The target is a DUF3168 domain-containing protein.

Target sequence: MMKSPQQELYDYVFLQSMKKGYDTYDHLPMASENVGYPFVTLENMNLVPITTKTSIGAEINLTVNVWGNQDQRLVIDTMASSLLMIASSGFKTADYRYRGRMTGSDYQIIQDTSVPDTVLNHAVVNLKFNLV

Starting nanobody (VHH), numbered sequentially along the chain: EVKLVESGGGLVQPGGSLRLSCAASGFTFSGKIMGWYRQTPGKQRDLVADISYNGIALYGDSVKGRFTISRDNTKNTVYLQMNSLKPEDTAVYYCARKFFEDGETYYYWGQGTQVTVSS

Predicted structure:
């Protein structure tokens, strides 16, 4: 079955995260899952068609989240930086070819203090790609 | 204590099939990357397949189309179905838990199970 370009890209990034050894989820794990930090979640994806006079392409944006406890600021920075570099290259999947767009990609680390006596570190990695 | 126990290895003729199993304990299995690796004497362990918590698989090039990794999260078990076996598939096969810690990728390994493909 042929998947959409955005779904194959999502799966590719998921597999790259796994390849790096990151426990990776398509949802934010519930406490009952007892998964521990650090971990990666892949959440949001959108596709913006790009039409020229001679072709149809697409821009695909993917958000990757990295979660860590208060002692893991450097660890999640390392993970986020490594994930950002996926957008530095071109690659192909079963049915499509992609080019990463580093100038449109970034990451930031946010601290969450809403949990009493706990500081969580959360890296938001925004990846941008063009369908070639 | 993380414990991985492989089974199902053995002697098989070229073209045959085997199914390996890996029973896991000592960690929260359902959320973790699991894999199968293989090793011949004098060489490092090579990826055969990795599987995500929800069944997304990555295969080594030499086994694509012939091997299938799967998991049963209710039984804490990872499987490797090996079809169309060739003599070059002869190796010790290891179940693995891949994880990231202290800026590096690490593995817990099982004891290994021997697969021998010979006429």
């Amino acid at each position: 079955m042929m998947k959409s370009p955005q779904q194959e890209l999502y799966d590719y990034v998921f597999l790259q995260s796994m390849k790096k050894g990151y426990d990776t989820y398509d949802h934010l794990p519930m406490a009952s899952e007892n998964v521990g930090y650090p971990f990666v979640t892949l959440e949001n994806m959108n596709l913006v068609p790009i039409t020229t006079k001679t072709s149809i392409g697409a821009e695909i944006n993917l958000t990757v989240n990295v979660w860590g406890n208060q002692d893991q600021r450097l660890v999640i920075d390392t993970m986020a930086s490594s994930l950002l570099m996926i957008a530095s290259s071109g690659f192909k999947t079963a049915d499509y070819r992609y080019r990463g767009r580093m100038t449109g990609s970034d990451y930031q680390i946010i601290q969450d203090t809403s949990v009493p006596d706990t500081v969580l570190n959360h890296a938001v990695v925004n990846l941008k790609f063009n369908l070639v | 204590e993380v414990k991985l126990v492989e089974s199902g290895g053995g002697l098989v003729q070229p073209g045959g099939s085997l199914r390996l199993s890996c029973a896991a304990s000592g960690f929260t299995f359902s959320g973790k990357i699991m894999g199968w690796y293989r090793q011949t004497p004098g060489k490092q362990r090579d990826l055969v397949a990795d599987i995500s918590y929800n069944g997304i698989a990555l295969y080594g090039d030499s086994v694509k189309g012939r091997f299938t990794i799967s998991r049963d999260n209710t039984k804490n078990t990872v499987y490797l179905q090996m079809n169309s076996l060739k003599p070059e598939d002869t190796a010790v096969y290891y179940c693995a838990r891949k994880f990231f810690e202290d800026g590096e990728t690490y593995y817990y390994w099982g004891q290994g199970t021997q697969v021998t493909v010979s006429s």

All structures and outcomes here are computed rather than measured, and real binding may differ.

## Step 1: Four swaps across the loops

Together, the binder swaps Ile33Tyr, Asn54Met, Ile56Leu and Phe100Arg are predicted to be severely damaging. In the starting binder, Ile33 in CDR1 rests against target Met18 and Gly21 through Asp23, while Ile56 in CDR2 covers target Phe14 and Leu15. Phe100 in CDR3 lies against target Gly21, Tyr22, Val75 and Met79. The variant cannot be placed reliably. Arginine may suit that last, largely nonpolar patch poorly, but no swap is tested alone. The start remains the working design.

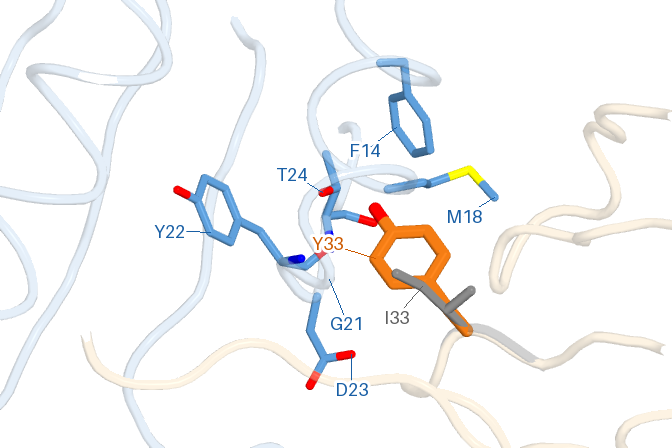
Ile33Tyr laid onto the earlier pose near target Met18 and Gly21 through Thr24, with the old side chain gray, the new one orange and target residues blue. The close-ups each come from a single predicted structure, whose polar contacts are dashed; the text follows the consensus of the predictions, so the two can differ.

## Step 2: Aspartate, proline and smaller side chains

The combination Ile33Val, Ser52Asp, Phe99Pro and Thr105Ala underperforms badly in silico. Binder Ser52 originally sits against target Phe14 and Met18, and binder Thr105 hydrogen-bonds to the backbone of target Lys20. No dependable complex emerges afterward. Possible causes include a charge beside nonpolar residues, the loss of threonine's hydroxyl and a proline constraining CDR3.

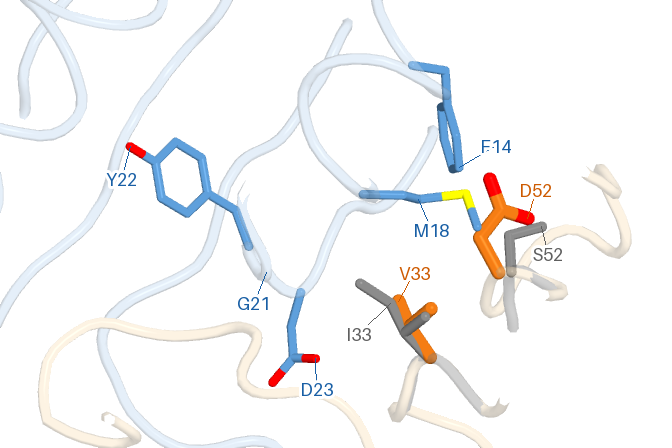
Ile33Val and Ser52Asp laid onto the earlier pose, with target Phe14, Met18 and Gly21 through Asp23.

## Step 3: Isoleucine at 99

Phe99Ile alone is expected to hurt greatly. Binder Phe99 only grazes target Gly21, yet its replacement leaves the binding arrangement uncertain. Direct contacts do not explain this; the ring may help shape CDR3.

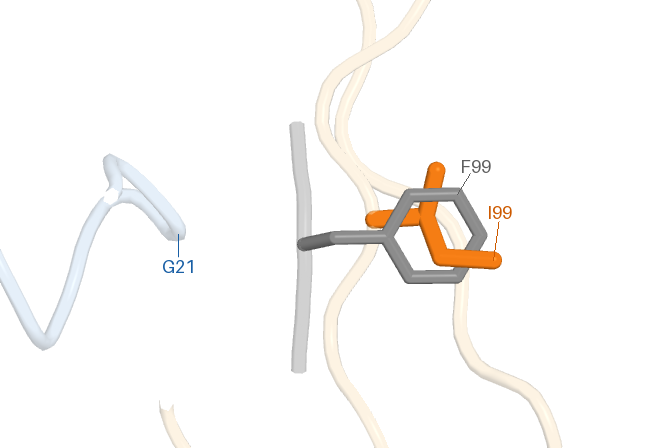
Phe99Ile beside target Gly21.

## Step 4: Positions 33, 52, 100 and 105

With Ile33Asp, Ser52Gly, Phe100Met and Thr105Ile, the nanobody is predicted to bind far more weakly. It has no trustworthy placement, so only the old contacts offer clues. Aspartate would bring negative charge near target Met18 and Asp23, methionine removes the ring beside target Tyr22, and isoleucine cannot supply a side-chain hydrogen bond to target Lys20. The start is retained.

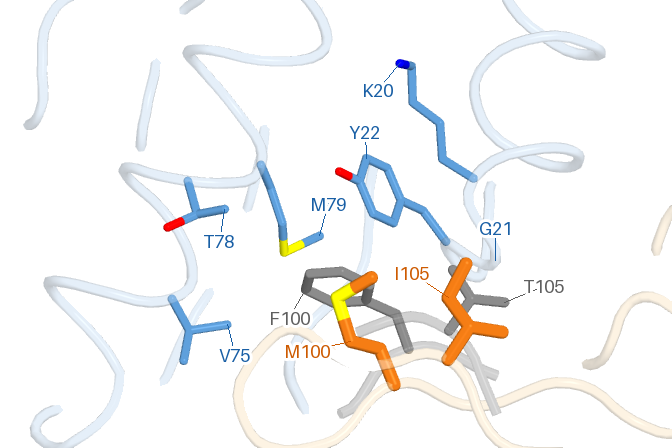
Phe100Met and Thr105Ile laid onto the earlier pose, near target Lys20, Tyr22, Val75 and Met79.

## Step 5: Tyrosine at 103

Gly103Tyr is predicted to be advantageous. This CDR3 glycine has no consistent contact, whereas tyrosine lies against the target's helical Leu74, Val75 and Thr78. The gain probably comes from a broad ring covering additional, mostly nonpolar surface. Tyr103 joins the working design.

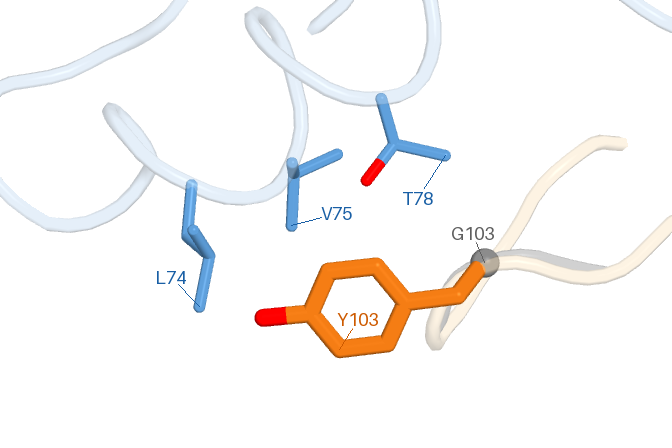
Gly103Tyr with target Leu74, Val75 and Thr78.

## Step 6: Tyrosine at 32

Lys32Tyr underperforms by a wide margin in silico and is dropped. Binder Lys32 donates a hydrogen bond to the backbone of target Val35, while tyrosine merely brushes target Asp23 and Asn34. Neighboring binder Ile33 also loses contact with target Gly21. A rigid ring may fit these target loops less well than a long, flexible chain.

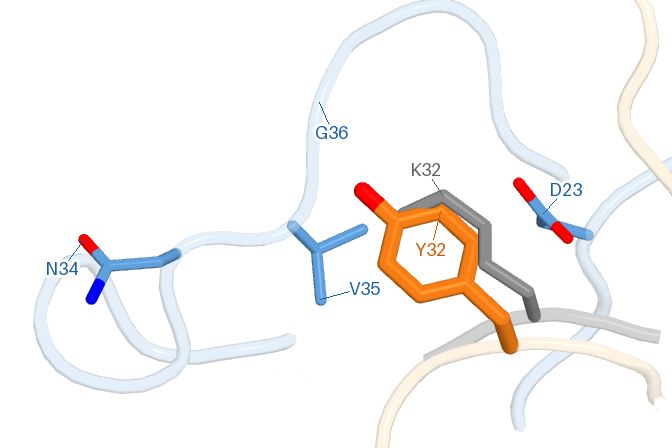
Lys32Tyr with target Asp23, Asn34, Val35 and Gly36.

## Step 7: Ile33 and three aromatics

Ile33Arg, Tyr53Phe, Phe99His and Tyr103Leu are jointly expected to hurt severely. Binder Tyr53 leans on target Tyr25 and His27 and hydrogen-bonds to Asp26 and His27, and phenylalanine lacks the hydroxyl for such bonds. Arginine would also put bulk and charge beside target Met18. Without a credible modelled complex, both explanations remain tentative.

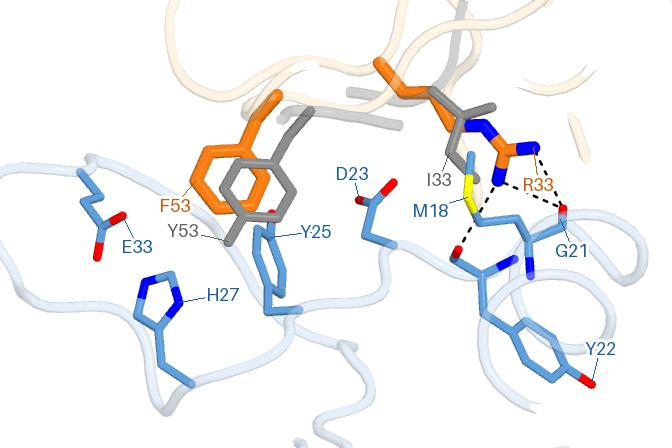
Tyr53Phe and Ile33Arg near target Met18, Asp23, Tyr25 and His27.

## Step 8: Polar swaps in CDR2

The set Asp50Ser, Ser52Asn, Asn54Ser and Ile56Asp is predicted to be highly damaging. Binder Asp50 and Asn54 make only marginal contact beforehand, but Ser52 meets target Met18 and Ile56 covers target Phe14 and Leu15. The variant's position is unresolved. Aspartate at 56 plausibly gives up nonpolar contact while approaching the target's acidic Asp11 and Asp26.

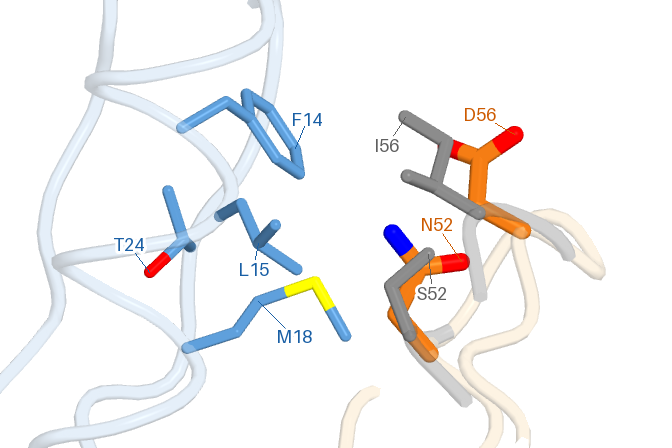
Ile56Asp and Ser52Asn with target Phe14, Leu15, Met18 and Thr24.

## Step 9: Methionine and larger rings

Combining Ile33Met, Ile51Phe, Ser52Tyr and Phe100Trp gives much weaker predicted binding. The original binder residues at 33, 51 and 52 all lie near target Met18, and Phe100 forms a backbone-to-backbone hydrogen bond with target Gly21. Larger rings may crowd these sites, although no reliable pose is available to show it.

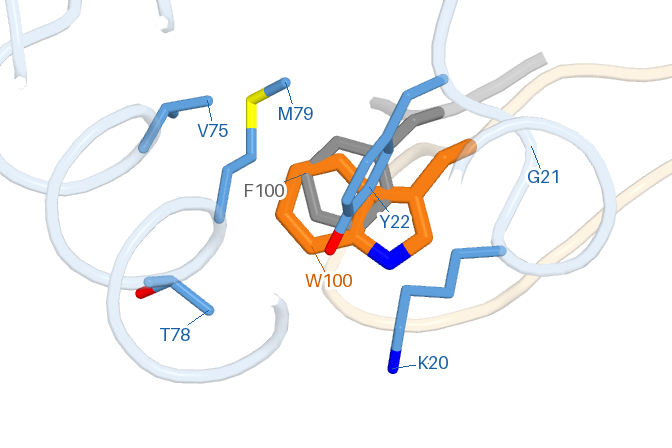
Phe100Trp near target Gly21, Tyr22, Val75 and Met79.

## Step 10: Positions 31, 32, 53 and 105

Gly31Arg, Lys32Met, Tyr53Val and Thr105Gln are predicted to be tolerated as a group, with no clear gain. The binder shifts on the target. Its Arg31 exchanges glycine's backbone hydrogen bond to target Tyr25 for a salt bridge with Glu33, contact with Met30 and a hydrogen bond to the Leu28 backbone. Binder Met32 rests against target Glu33 and Val35 in place of lysine's hydrogen bond.

Meanwhile, binder Val53 keeps only contact with target His27, and Gln105 loses the bond to target Lys20. Gains and losses appear to cancel, and the swaps are not carried forward.

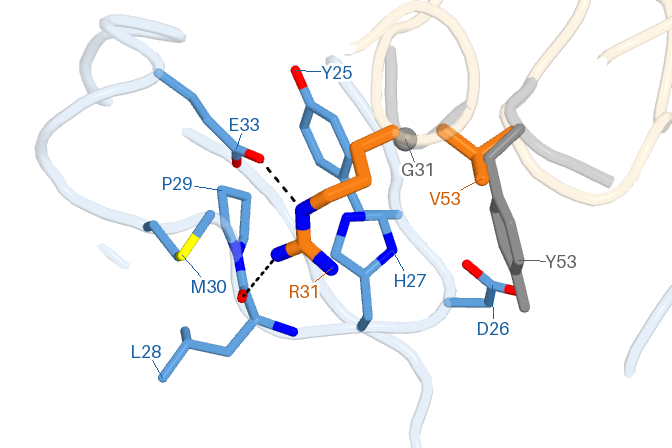
Gly31Arg and Tyr53Val, with the old binder laid onto the new pose, near target Tyr25 through Met30 and Glu33.

## Step 11: Positions 33, 100 and 103

A variant carrying Ile33Tyr, Phe100Val and Tyr103Thr greatly underperforms in silico. The binder's rings at 100 and 103 span target Tyr22 and the helical surface from Leu74 to Met79. Short, branched replacements probably cover less of it, and Tyr33 may crowd target Met18, but the new contacts cannot be established.

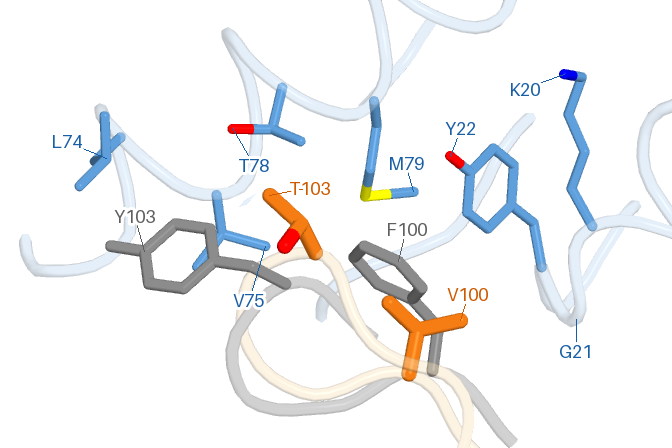
Phe100Val and Tyr103Thr near target Tyr22, Leu74, Val75, Thr78 and Met79.

## Step 12: Aromatics in CDR2

Asp50Tyr, Asn54Tyr, Ile56Trp and Leu58Met together are expected to hurt substantially. Of the original binder residues, only Ile56 is firmly engaged, against target Phe14 and Leu15. The variant finds no convincing fit, perhaps because this face lacks room for so many rings. The working design still carries only Gly103Tyr.

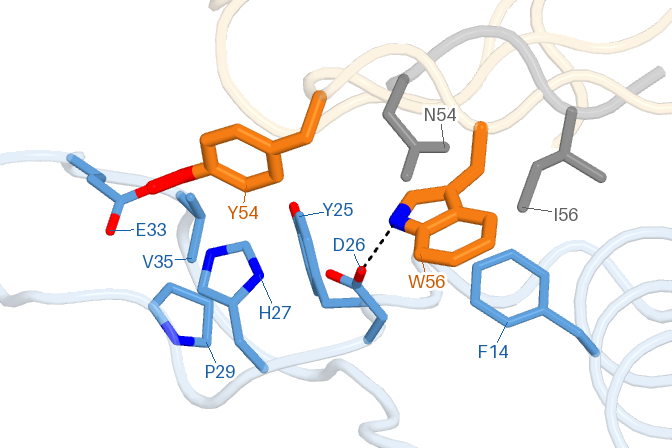
Ile56Trp and Asn54Tyr near target Phe14, Tyr25, Asp26 and His27.

## Step 13: Alanine at 52

Ser52Ala is predicted to be tolerated, performing about as well as the working design. Binder Ser52 touches target Met18; alanine keeps that contact and also meets Phe14. The hydroxyl seems dispensable here, but the swap is not adopted at this step.

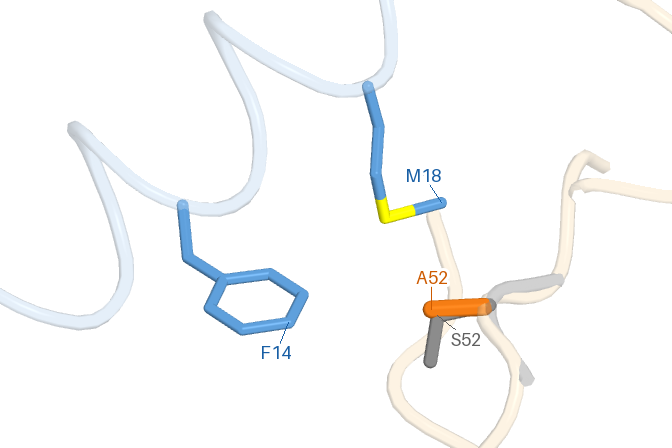
Ser52Ala with target Phe14 and Met18.

## Step 14: Alanine at 53

Tyr53Ala is predicted to weaken binding and is set aside. Alanine scarcely reaches target Tyr25, giving up tyrosine's ring contacts and its hydrogen bonds to target Asp26 and His27. Valine was tolerated here in step 10, possibly because the accompanying swaps supplied compensating contacts.

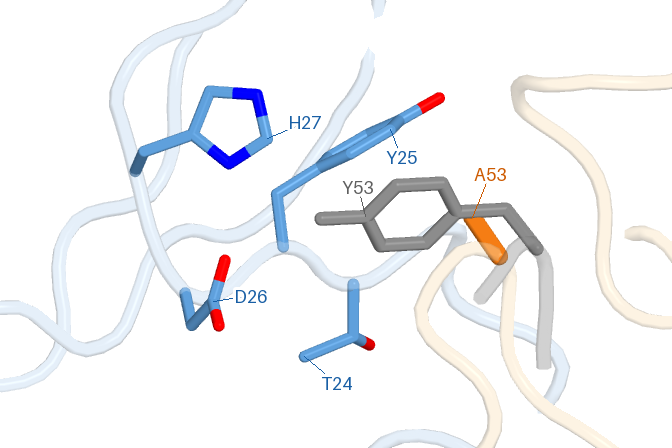
Tyr53Ala with target Thr24, Tyr25, Asp26 and His27.

## Step 15: Positions 28, 52, 56 and 100

With Thr28Ala, Ser52Ala, Ile56Arg and Phe100Tyr, the binder outperforms the working design in silico. Its Arg56 gives up isoleucine's contact with target Leu15 but stays against Phe14 and forms salt bridges with Asp11 and Asp26. A long hydrocarbon stem with a positive tip plausibly suits this mixed surface, although the swap is not isolated.

Binder Ala52 meets target Phe14, and position 28 still only skims target Asn34. Binder Tyr100 keeps the backbone bond to target Gly21 but loses Val75. Elsewhere, binder Lys32 gains a salt bridge with target Asp23, and Tyr53 gains contact with target Phe14 and a hydrogen bond to the Asp26 backbone. All four swaps are carried forward.

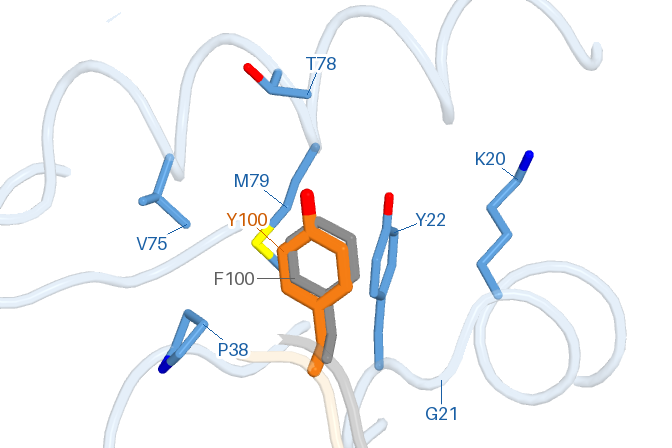
Phe100Tyr near target Gly21, Tyr22, Val75 and Met79.

## Step 16: Positions 32, 54 and 100

Lys32Arg, Asn54Asp and Tyr100Phe together are expected to help, and all enter the working design. Binder Arg32 preserves the salt bridge with target Asp23, and the restored Phe100 regains target Val75. Binder Asp50 and Lys98 settle against target Met18 and Lys19, respectively. However, binder Asp54 sits close to the like-charged target Asp26, whose backbone loses its bond to binder Tyr53. The net gain therefore need not mean that each swap helps.

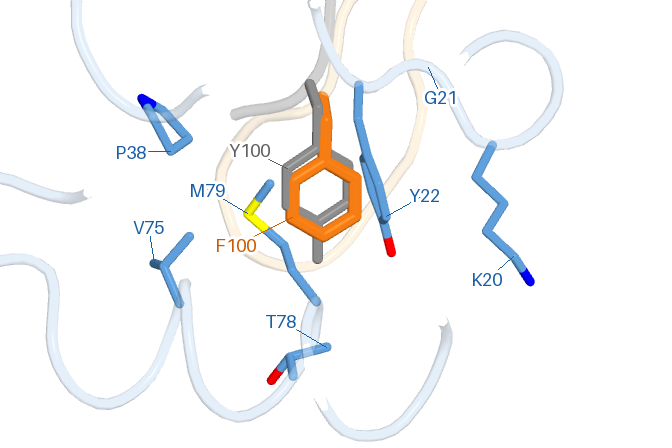
Tyr100Phe near target Gly21, Tyr22, Val75 and Met79.

## What the target asks of a binder

The best design is that of step 16, carrying Thr28Ala, Lys32Arg, Ser52Ala, Asn54Asp, Ile56Arg and Gly103Tyr. It far outperforms the start in silico, with moderate confidence in its modelled interface.

Final sequence: EVKLVESGGGLVQPGGSLRLSCAASGFAFSGRIMGWYRQTPGKQRDLVADIAYDGRALYGDSVKGRFTISRDNTKNTVYLQMNSLKPEDTAVYYCARKFFEDYETYYYWGQGTQVTVSS

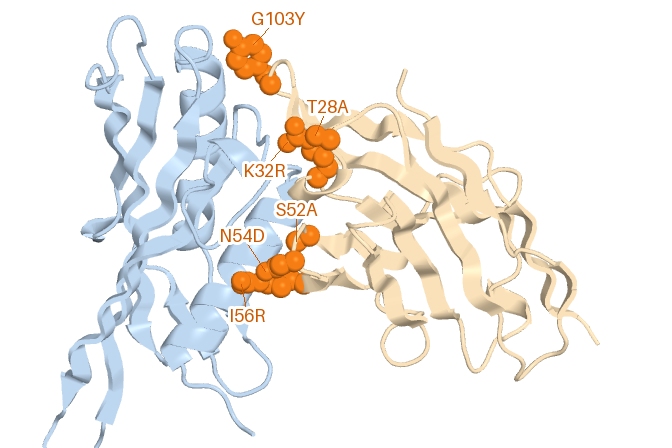
The whole final complex, with the target pale blue, the binder pale orange and side chains that differ from the start as orange spheres.

The predictions favor aromatic rings in CDR3: Phe100 against target Tyr22, Val75 and Met79, and Tyr103 against target Leu74, Val75 and Thr78. Only Tyr103 shows a benefit in isolation. Binder Lys98, Thr105 and the Phe100 backbone secure this loop through hydrogen bonds to the target backbone from Lys19 to Gly21.

In the other loops, they favor a long, flexible residue at 32, with arginine pairing with target Asp23, and nonpolar Ile33 beside target Met18. They also favor a small residue at 52, Tyr53 for ring contacts and hydrogen bonds along target Thr24 to His27, and Arg56 reaching across target Phe14 to Asp11 and Asp26.

The clearest swaps to avoid are Phe99Ile, Lys32Tyr and, less severely, Tyr53Ala. Replacing Ile33, enlarging residue 52, removing the ring at 100 and loading CDR2 with aromatics also look unfavorable, though that evidence comes only from combined swaps.